# Mutating a minibinder against a phage ABA sandwich domain protein

The target is a phage ABA sandwich domain-containing protein from Thermococcaceae.

Target sequence: MNELFEKIREEFGIEIKGKKDMTNAWKLVEMLEEKGWVVYIITAKGRKQVDAWHPNFGSLFAQFGENPDFGSVLEGICNVALLVRELEKHGKV

Starting minibinder: SKLRLELEIEDSDGNKWKITIEDGEVTVRKNGEEVDEGKEDFEDKFEDLDDDDEDYDSGDVWIFSIEILEIYLKKNPGANPVGIDVNVDISQ

Predicted complex (target, then binder):
């Protein structure tokens, strides 16, 4: 987790303070919306998924297995944001 | 338990690339066919991952997915990805 949060701080200047810091994680969603992404979040028992779609790119999916202790919506948000950032660095969005 | 990371990339030409890391083994598939083309760069990055190292948490796995995408984009600068699917799973 520390490496993930360090990467988010490095790339976005947002300090996520822990696995439950949805307030700061939601800032990433707002940044994605400002860039034109539609963010979809699925949270159910045994299923967490965060997707993003952009009309000029297509779809990003961050999916987890059914282990509720392995992944979270917060982690999915972080992953999608970092995928978008990597695409931007290479001029793909 | 075993950790599996799978990243699937679709490009604008309709090619589907699938990079899988499972038990320290790297597999690259292009349009459903396992290939050796470009595999070396992923192997160099992830070859030393050891399934005996059970200290990996989900955050580490998400970072690996970003590194896979970076390698793909650097090796294919003219590619136009239109879809990326990251799957993380634990199997027993």
């Amino acid at each position: 987790m520390n490496e993930l949060f360090e990467k988010i701080r490095e790339e976005f200047g947002i300090e996520i303070k822990g696995k439950k810091d949805m307030t700061n994680a939601w800032k990433l969603v707002e940044m994605l919306e400002e860039k034109g992404w539609v963010v979809y979040i699925i949270t159910a028992k045994g299923r967490k998924q965060v997707d993003a779609w952009h009309p000029n790119f297509g779809s990003l999916f961050a999916q987890f297995g059914e282990n509720p202790d392995f992944g979270s919506v917060l982690e999915g948000i972080c992953n999608v944001a970092l995928l978008v950032r990597e695409l931007e660095k290479h001029g793909k969005v | 338990s075993k950790l599996r990371l799978e990243l699937e990339i679709e490009d604008s030409d309709g090619n589907k690339w699938k990079i899988t890391i499972e038990d320290g083994e790297v597999t690259v598939r292009k349009n459903g066919e396992e290939v050796d083309e470009g595999k070396e760069d992923f192997e160099d990055k992830f070859e030393d991952l050891d399934d005996d190292d059970e200290d990996y948490d989900s955050g580490d796995v998400w970072i690996f997915s970003i590194e896979i995408l970076e390698i793909y984009l650097k090796k294919n600068p003219g590619a136009n990805p239109v879809g990326i699917d990251v799957n993380v799973d634990i199997s027993q």

All structures and effects on binding described here are computed predictions, not measurements.

## S58Y+S65R+E70R

This candidate comes out far behind the starting design in the prediction, with no reliable bound arrangement. The original serines hydrogen-bond to target E75 and N79 from the binder's second helix. Bulky replacements may not fit there, though no mutation is tested alone.

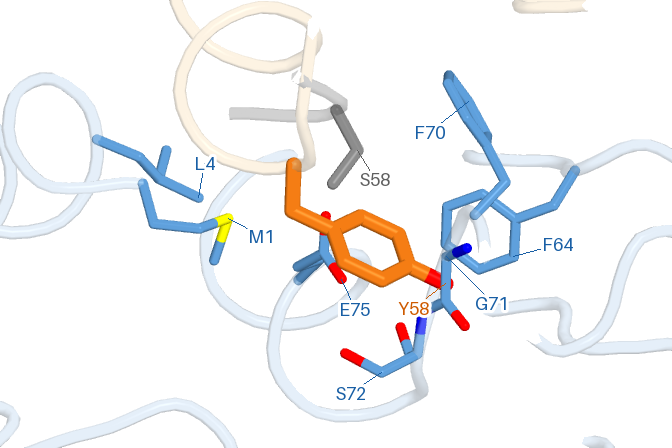
S58Y, overlaid on the earlier pose near target F70 and E75, with the old side chain gray, the new one orange and target residues blue. Each close-up shows one of several predicted models, with close polar atoms joined by dashes; the text goes by what most predictions agree on, which may be fewer bonds.

## I63K+L73I+V88I

The prediction puts this combination far behind. Binder K63 forms a salt bridge with target E3 but gives up isoleucine's packing against L4 and K7. Position 73 loses target E86, and position 88 loses F70. One new charge pair apparently cannot offset the lost packing.

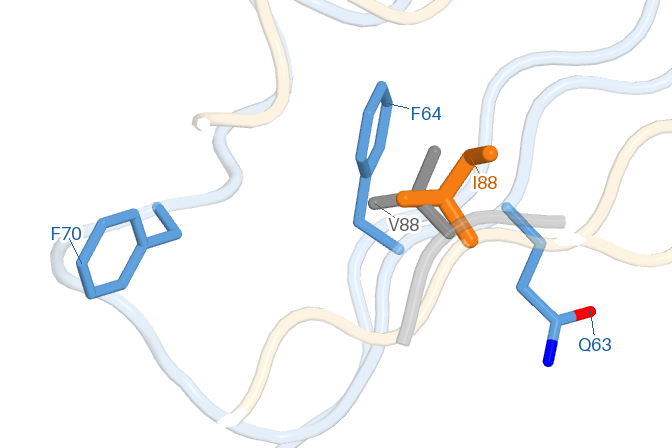
V88I beside target Q63, F64 and F70.

## V88F

V88F comes out about level, so the starting design stays. On the binder's fourth strand, phenylalanine trades target F70 for F64 and keeps the backbone hydrogen bond to G65 while losing that to Q63. Gains and losses may cancel.

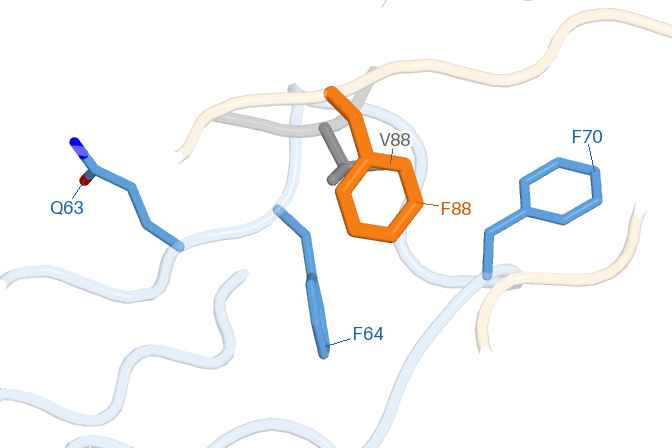
V88F with target Q63, F64 and F70.

## I66K+D85H+V86T

These mutations fall far behind in the prediction. Lysine at helix position 66 leaves target L82 and L83 for E86, and both mutated strand residues lose their hydrogen bonds to target Q63. Poorer hydrophobic cover and looser strand pairing could both contribute.

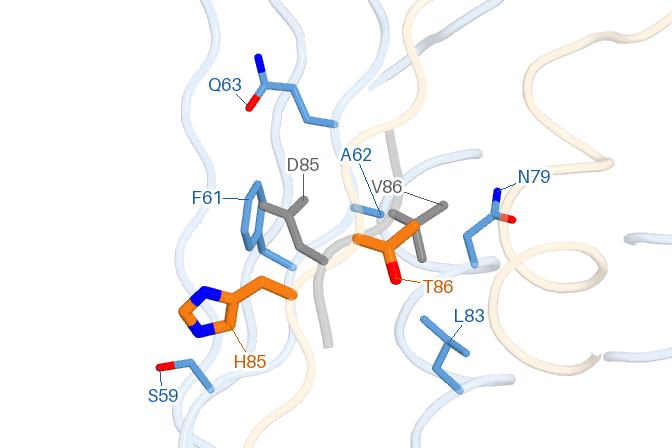
V86T and D85H near target F61, Q63 and L83.

## I63T

Alone, I63T comes out far behind. Isoleucine reaches from the binder helix to target E3, L4 and K7, whereas the smaller, polar threonine holds no lasting contact. Neighbouring binder W62 also loses its hydrogen bond to target E75. Position 63 seems to need a substantial nonpolar side chain.

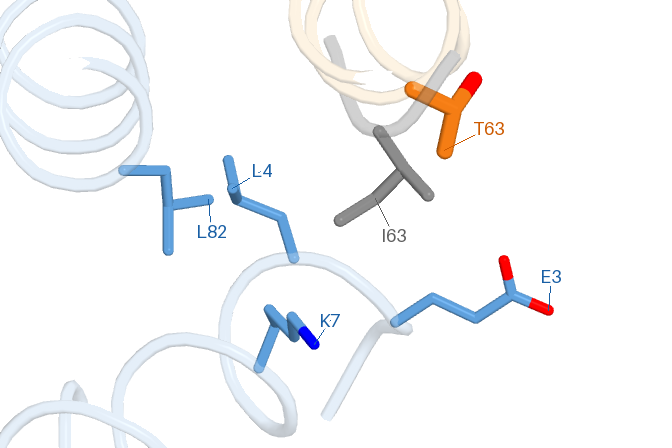
I63T opposite target E3, L4 and K7.

## L3V+I66Y+V88L

This candidate also lands far behind the start. Binder Y66 gains hydrogen bonds to target E86 and K89 but leaves L83, while binder I63 loses target L4. Binder V3 no longer reaches target F70, and L88 retains only backbone pairing. The tyrosine ring may disturb the helix's fit, but its effect is not isolated.

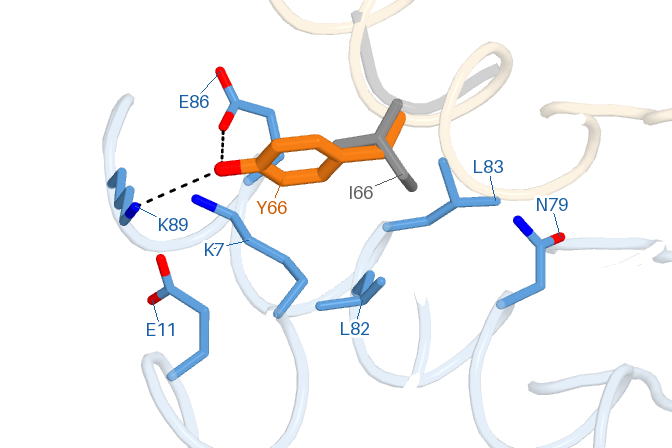
I66Y among target K7, L82, E86 and K89.

## E70K+L73I+V82Q

The predicted result is far behind. Lysine removes a negative charge near target E86, yet only grazes that residue. The binder shifts, its I73 has no stable partner, and its Q82 lacks valine's backbone bond to target S59. Any electrostatic benefit appears outweighed.

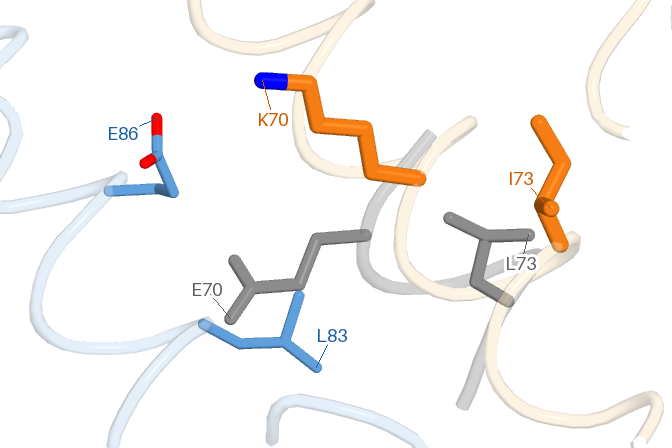
L73I and E70K near target L83 and E86, with the old binder overlaid on the new pose.

## I63L

I63L comes out ahead in the prediction and becomes the best design so far. Leucine meets the same target residues, E3, L4 and K7, while binder I66 adds contact with E86 and binder L3 loses F70. Leucine branches farther from the backbone and generally suits helices better than isoleucine, which may improve the fit. Subsequent candidates carry it.

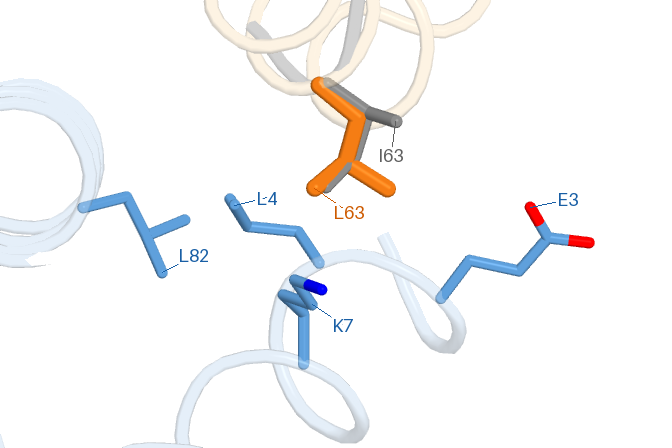
I63L against target E3, L4 and K7.

## I66V

Shortening this helix residue leaves the prediction about even, and I66 stays. Valine keeps target L82 but loses L83 and E86, while binder N87 picks up target Q63. A smaller hydrophobic group seems tolerable here.

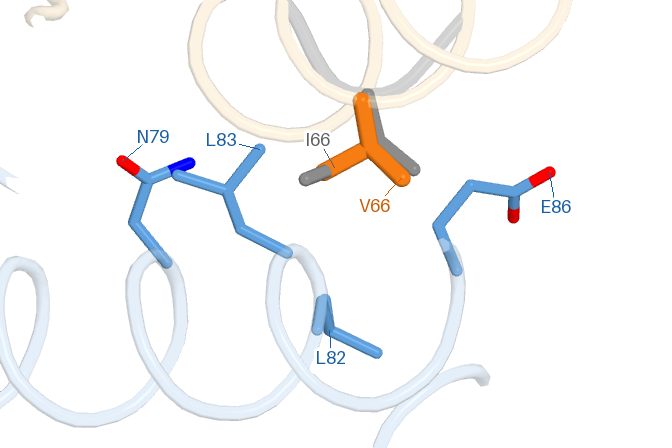
I66V near target L82, L83 and E86.

## I90M

This candidate roughly ties with the best design so far and is not retained. At the strand's far end, both side chains rest on target F70 and both backbones bond to N67, consistent with the unchanged outcome.

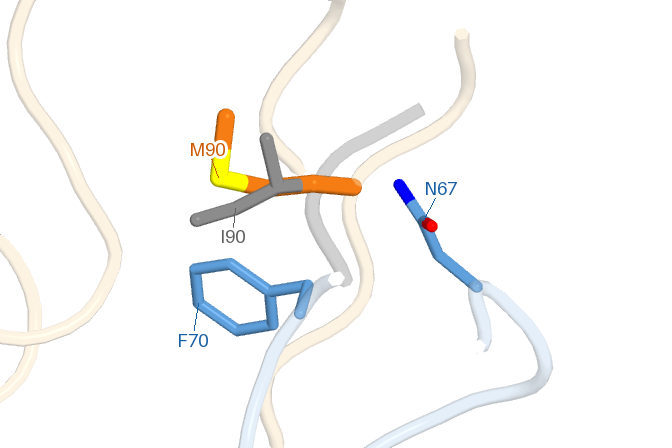
I90M beside target N67 and F70.

## G59S+E70L+G78A

Together, these come out behind. Binder S59 adds hydrogen bonds to target N2 and E75, L70 removes a like-charge pairing with E86, and A78 stays marginal. However, binder D57 and W62 lose hydrogen bonds to target M1 and E75, respectively. The serine may displace existing interactions as it makes its own.

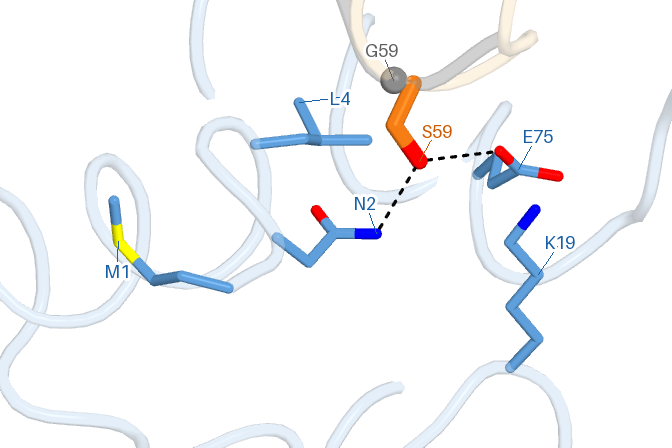
G59S among target M1, N2, L4 and E75.

## L69D+P81D+N87S

The prediction places this set far behind and yields no dependable pose. Beforehand, binder L69 lies against target L83, E86 and L87, and P81 against F57 and K92, while binder N87 is peripheral. Putting carboxylates on largely nonpolar surfaces is a plausible cause.

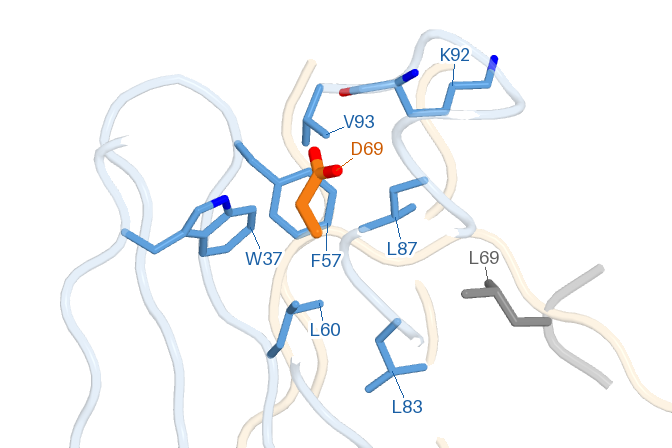
L69D, overlaid on the earlier pose, near target L60, L83 and L87.

## E70I+P81A+V82L

This candidate finishes far behind too, with its placement uncertain. It alters binder residues that contact target E86, pack against F57 and K92, and pair with S59. Losing proline could loosen the loop entering the strand, but there are no trustworthy new contacts to confirm that.

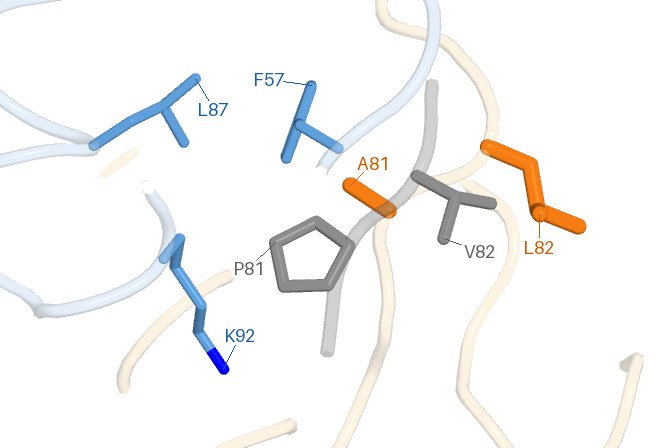
P81A and V82L near target F57, L87 and K92.

## S65G

Glycine here comes out behind in the prediction. It removes serine's hydrogen bond to target N79, and binder L69 loses target L87. Both the missing hydroxyl and glycine's tendency to destabilize helices could matter.

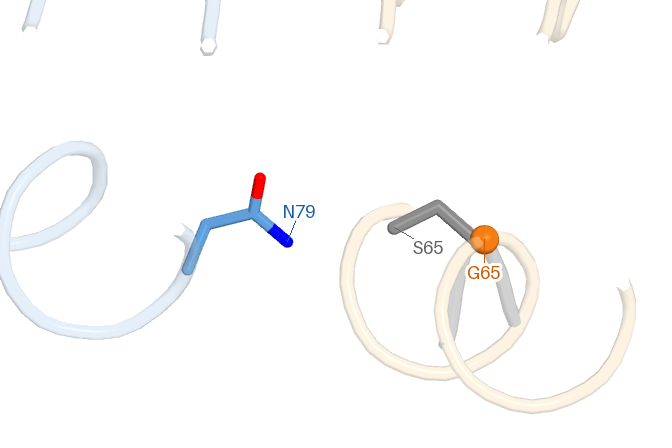
S65G opposite target N79.

## W62V+G83Q+V88I

This combination comes out ahead, and all three mutations join I63L in the best design so far. Binder V62 keeps target L4, F64 and N79 while giving up A62 and E75. On the strand, Q83 gains packing against target F61 and I88 against F64 and F70, although D85 loses its bond to target Q63.

The smaller helix residue may let the enlarged strand residues settle onto the target's aromatic rings. No single mutation can be credited, and V88I also appears in an earlier candidate that falls far behind.

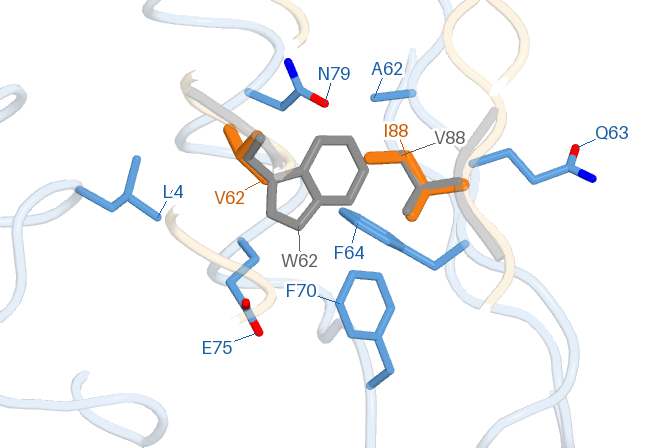
W62V and V88I around target L4, F64, F70 and N79.

## D60K

The charge reversal comes out about level and is not kept. Lysine touches target E3, replacing a nearby like charge, but forms no salt bridge. The original repulsion probably costs little.

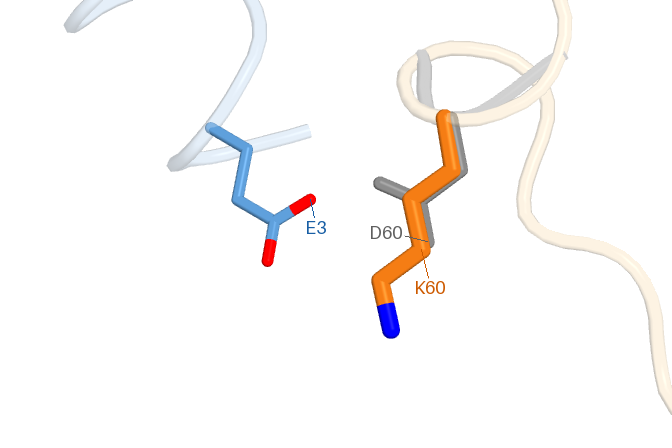
D60K beside target E3.

## I84A

I84A drops far behind in the prediction. Isoleucine projects from the binder strand onto target F57, L60 and L87. Alanine loses that packing and the backbone bond to F61, retaining only the bond to S59. The larger side chain appears to anchor the paired strands.

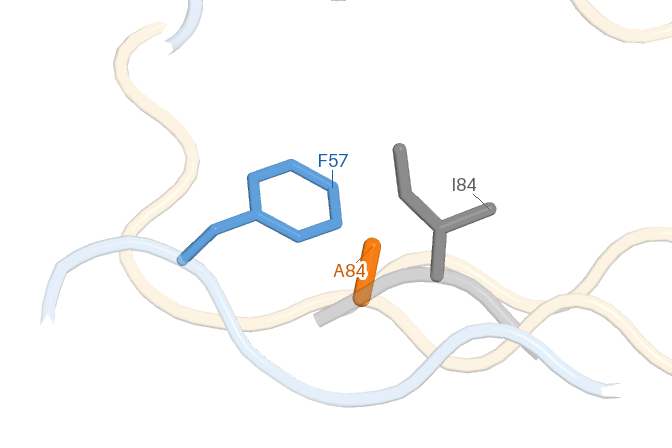
I84A near target F57, with the old binder overlaid on the new pose.

## Y56K+E70Q+N80Y

This candidate ends up behind. Binder Q70 hydrogen-bonds to target E86, loop residue Y80 meets K92, and K56 remains peripheral. Meanwhile, binder L69 and L73 lose target L87 and E86, respectively, so poorer helix packing may outweigh the gains.

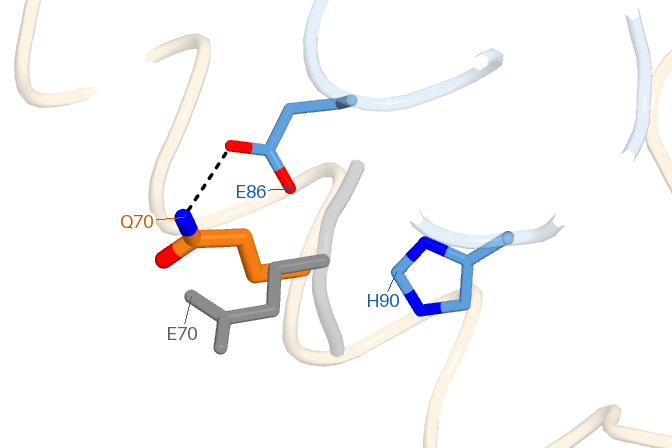
E70Q near target E86 and H90.

## D85N

The prediction is essentially unchanged, and D85 stays. Asparagine preserves this strand position's contact with target F61 and adds a hydrogen bond to Q63. The contacts do not explain why that brings no advantage.

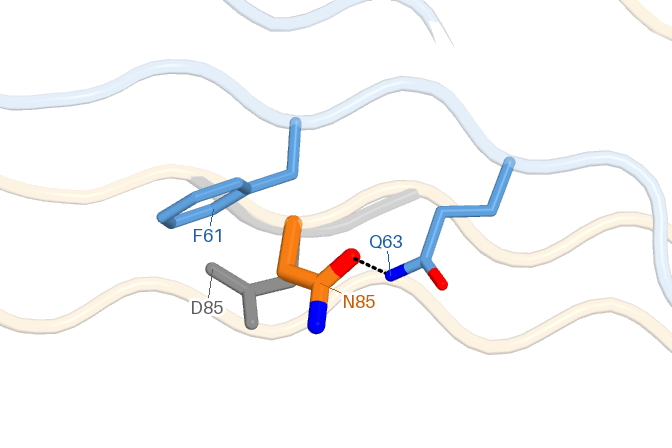
D85N beside target F61 and Q63.

## The design with W62V+I63L+G83Q+V88I

The best design overall carries these four mutations and comes out far ahead of the start in the prediction, with a confidently modelled interface.

Final sequence: SKLRLELEIEDSDGNKWKITIEDGEVTVRKNGEEVDEGKEDFEDKFEDLDDDDEDYDSGDVVLFSIEILEIYLKKNPGANPVQIDVNIDISQ

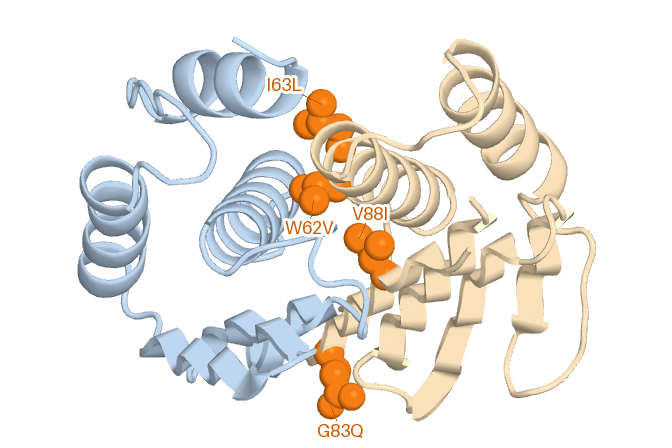
The final complex, with the target pale blue, the binder pale orange and side chains that differ from the start as orange spheres.

## What this target wants from a binder

The predictions favor a strand paired with the target's backbone from S59 to G65, through binder positions 82, 84, 86 and 88. Position 84 needs hydrophobic bulk against target F57, L60 and L87. Binder Q83 and I88, together with a compact V62, suit the aromatic surface of target F61, F64 and F70.

Along the binder helix, leucine is the preferred residue tried at 63, facing target E3, L4 and K7. Serine at 65 supplies a hydrogen bond to target N79, and either isoleucine or valine serves at 66. Binder S58, L69, L73 and P81 persist in the best design, though they are changed only in combinations.

The predictions disfavor shrinking position 84 to alanine, making 63 polar or placing glycine at 65. Combinations that put charges on nonpolar contacts also fare poorly. Relieving like charges near target E3 or E86 brings no predicted gain in these candidates, and added hydrogen bonds do not make up for disturbed packing.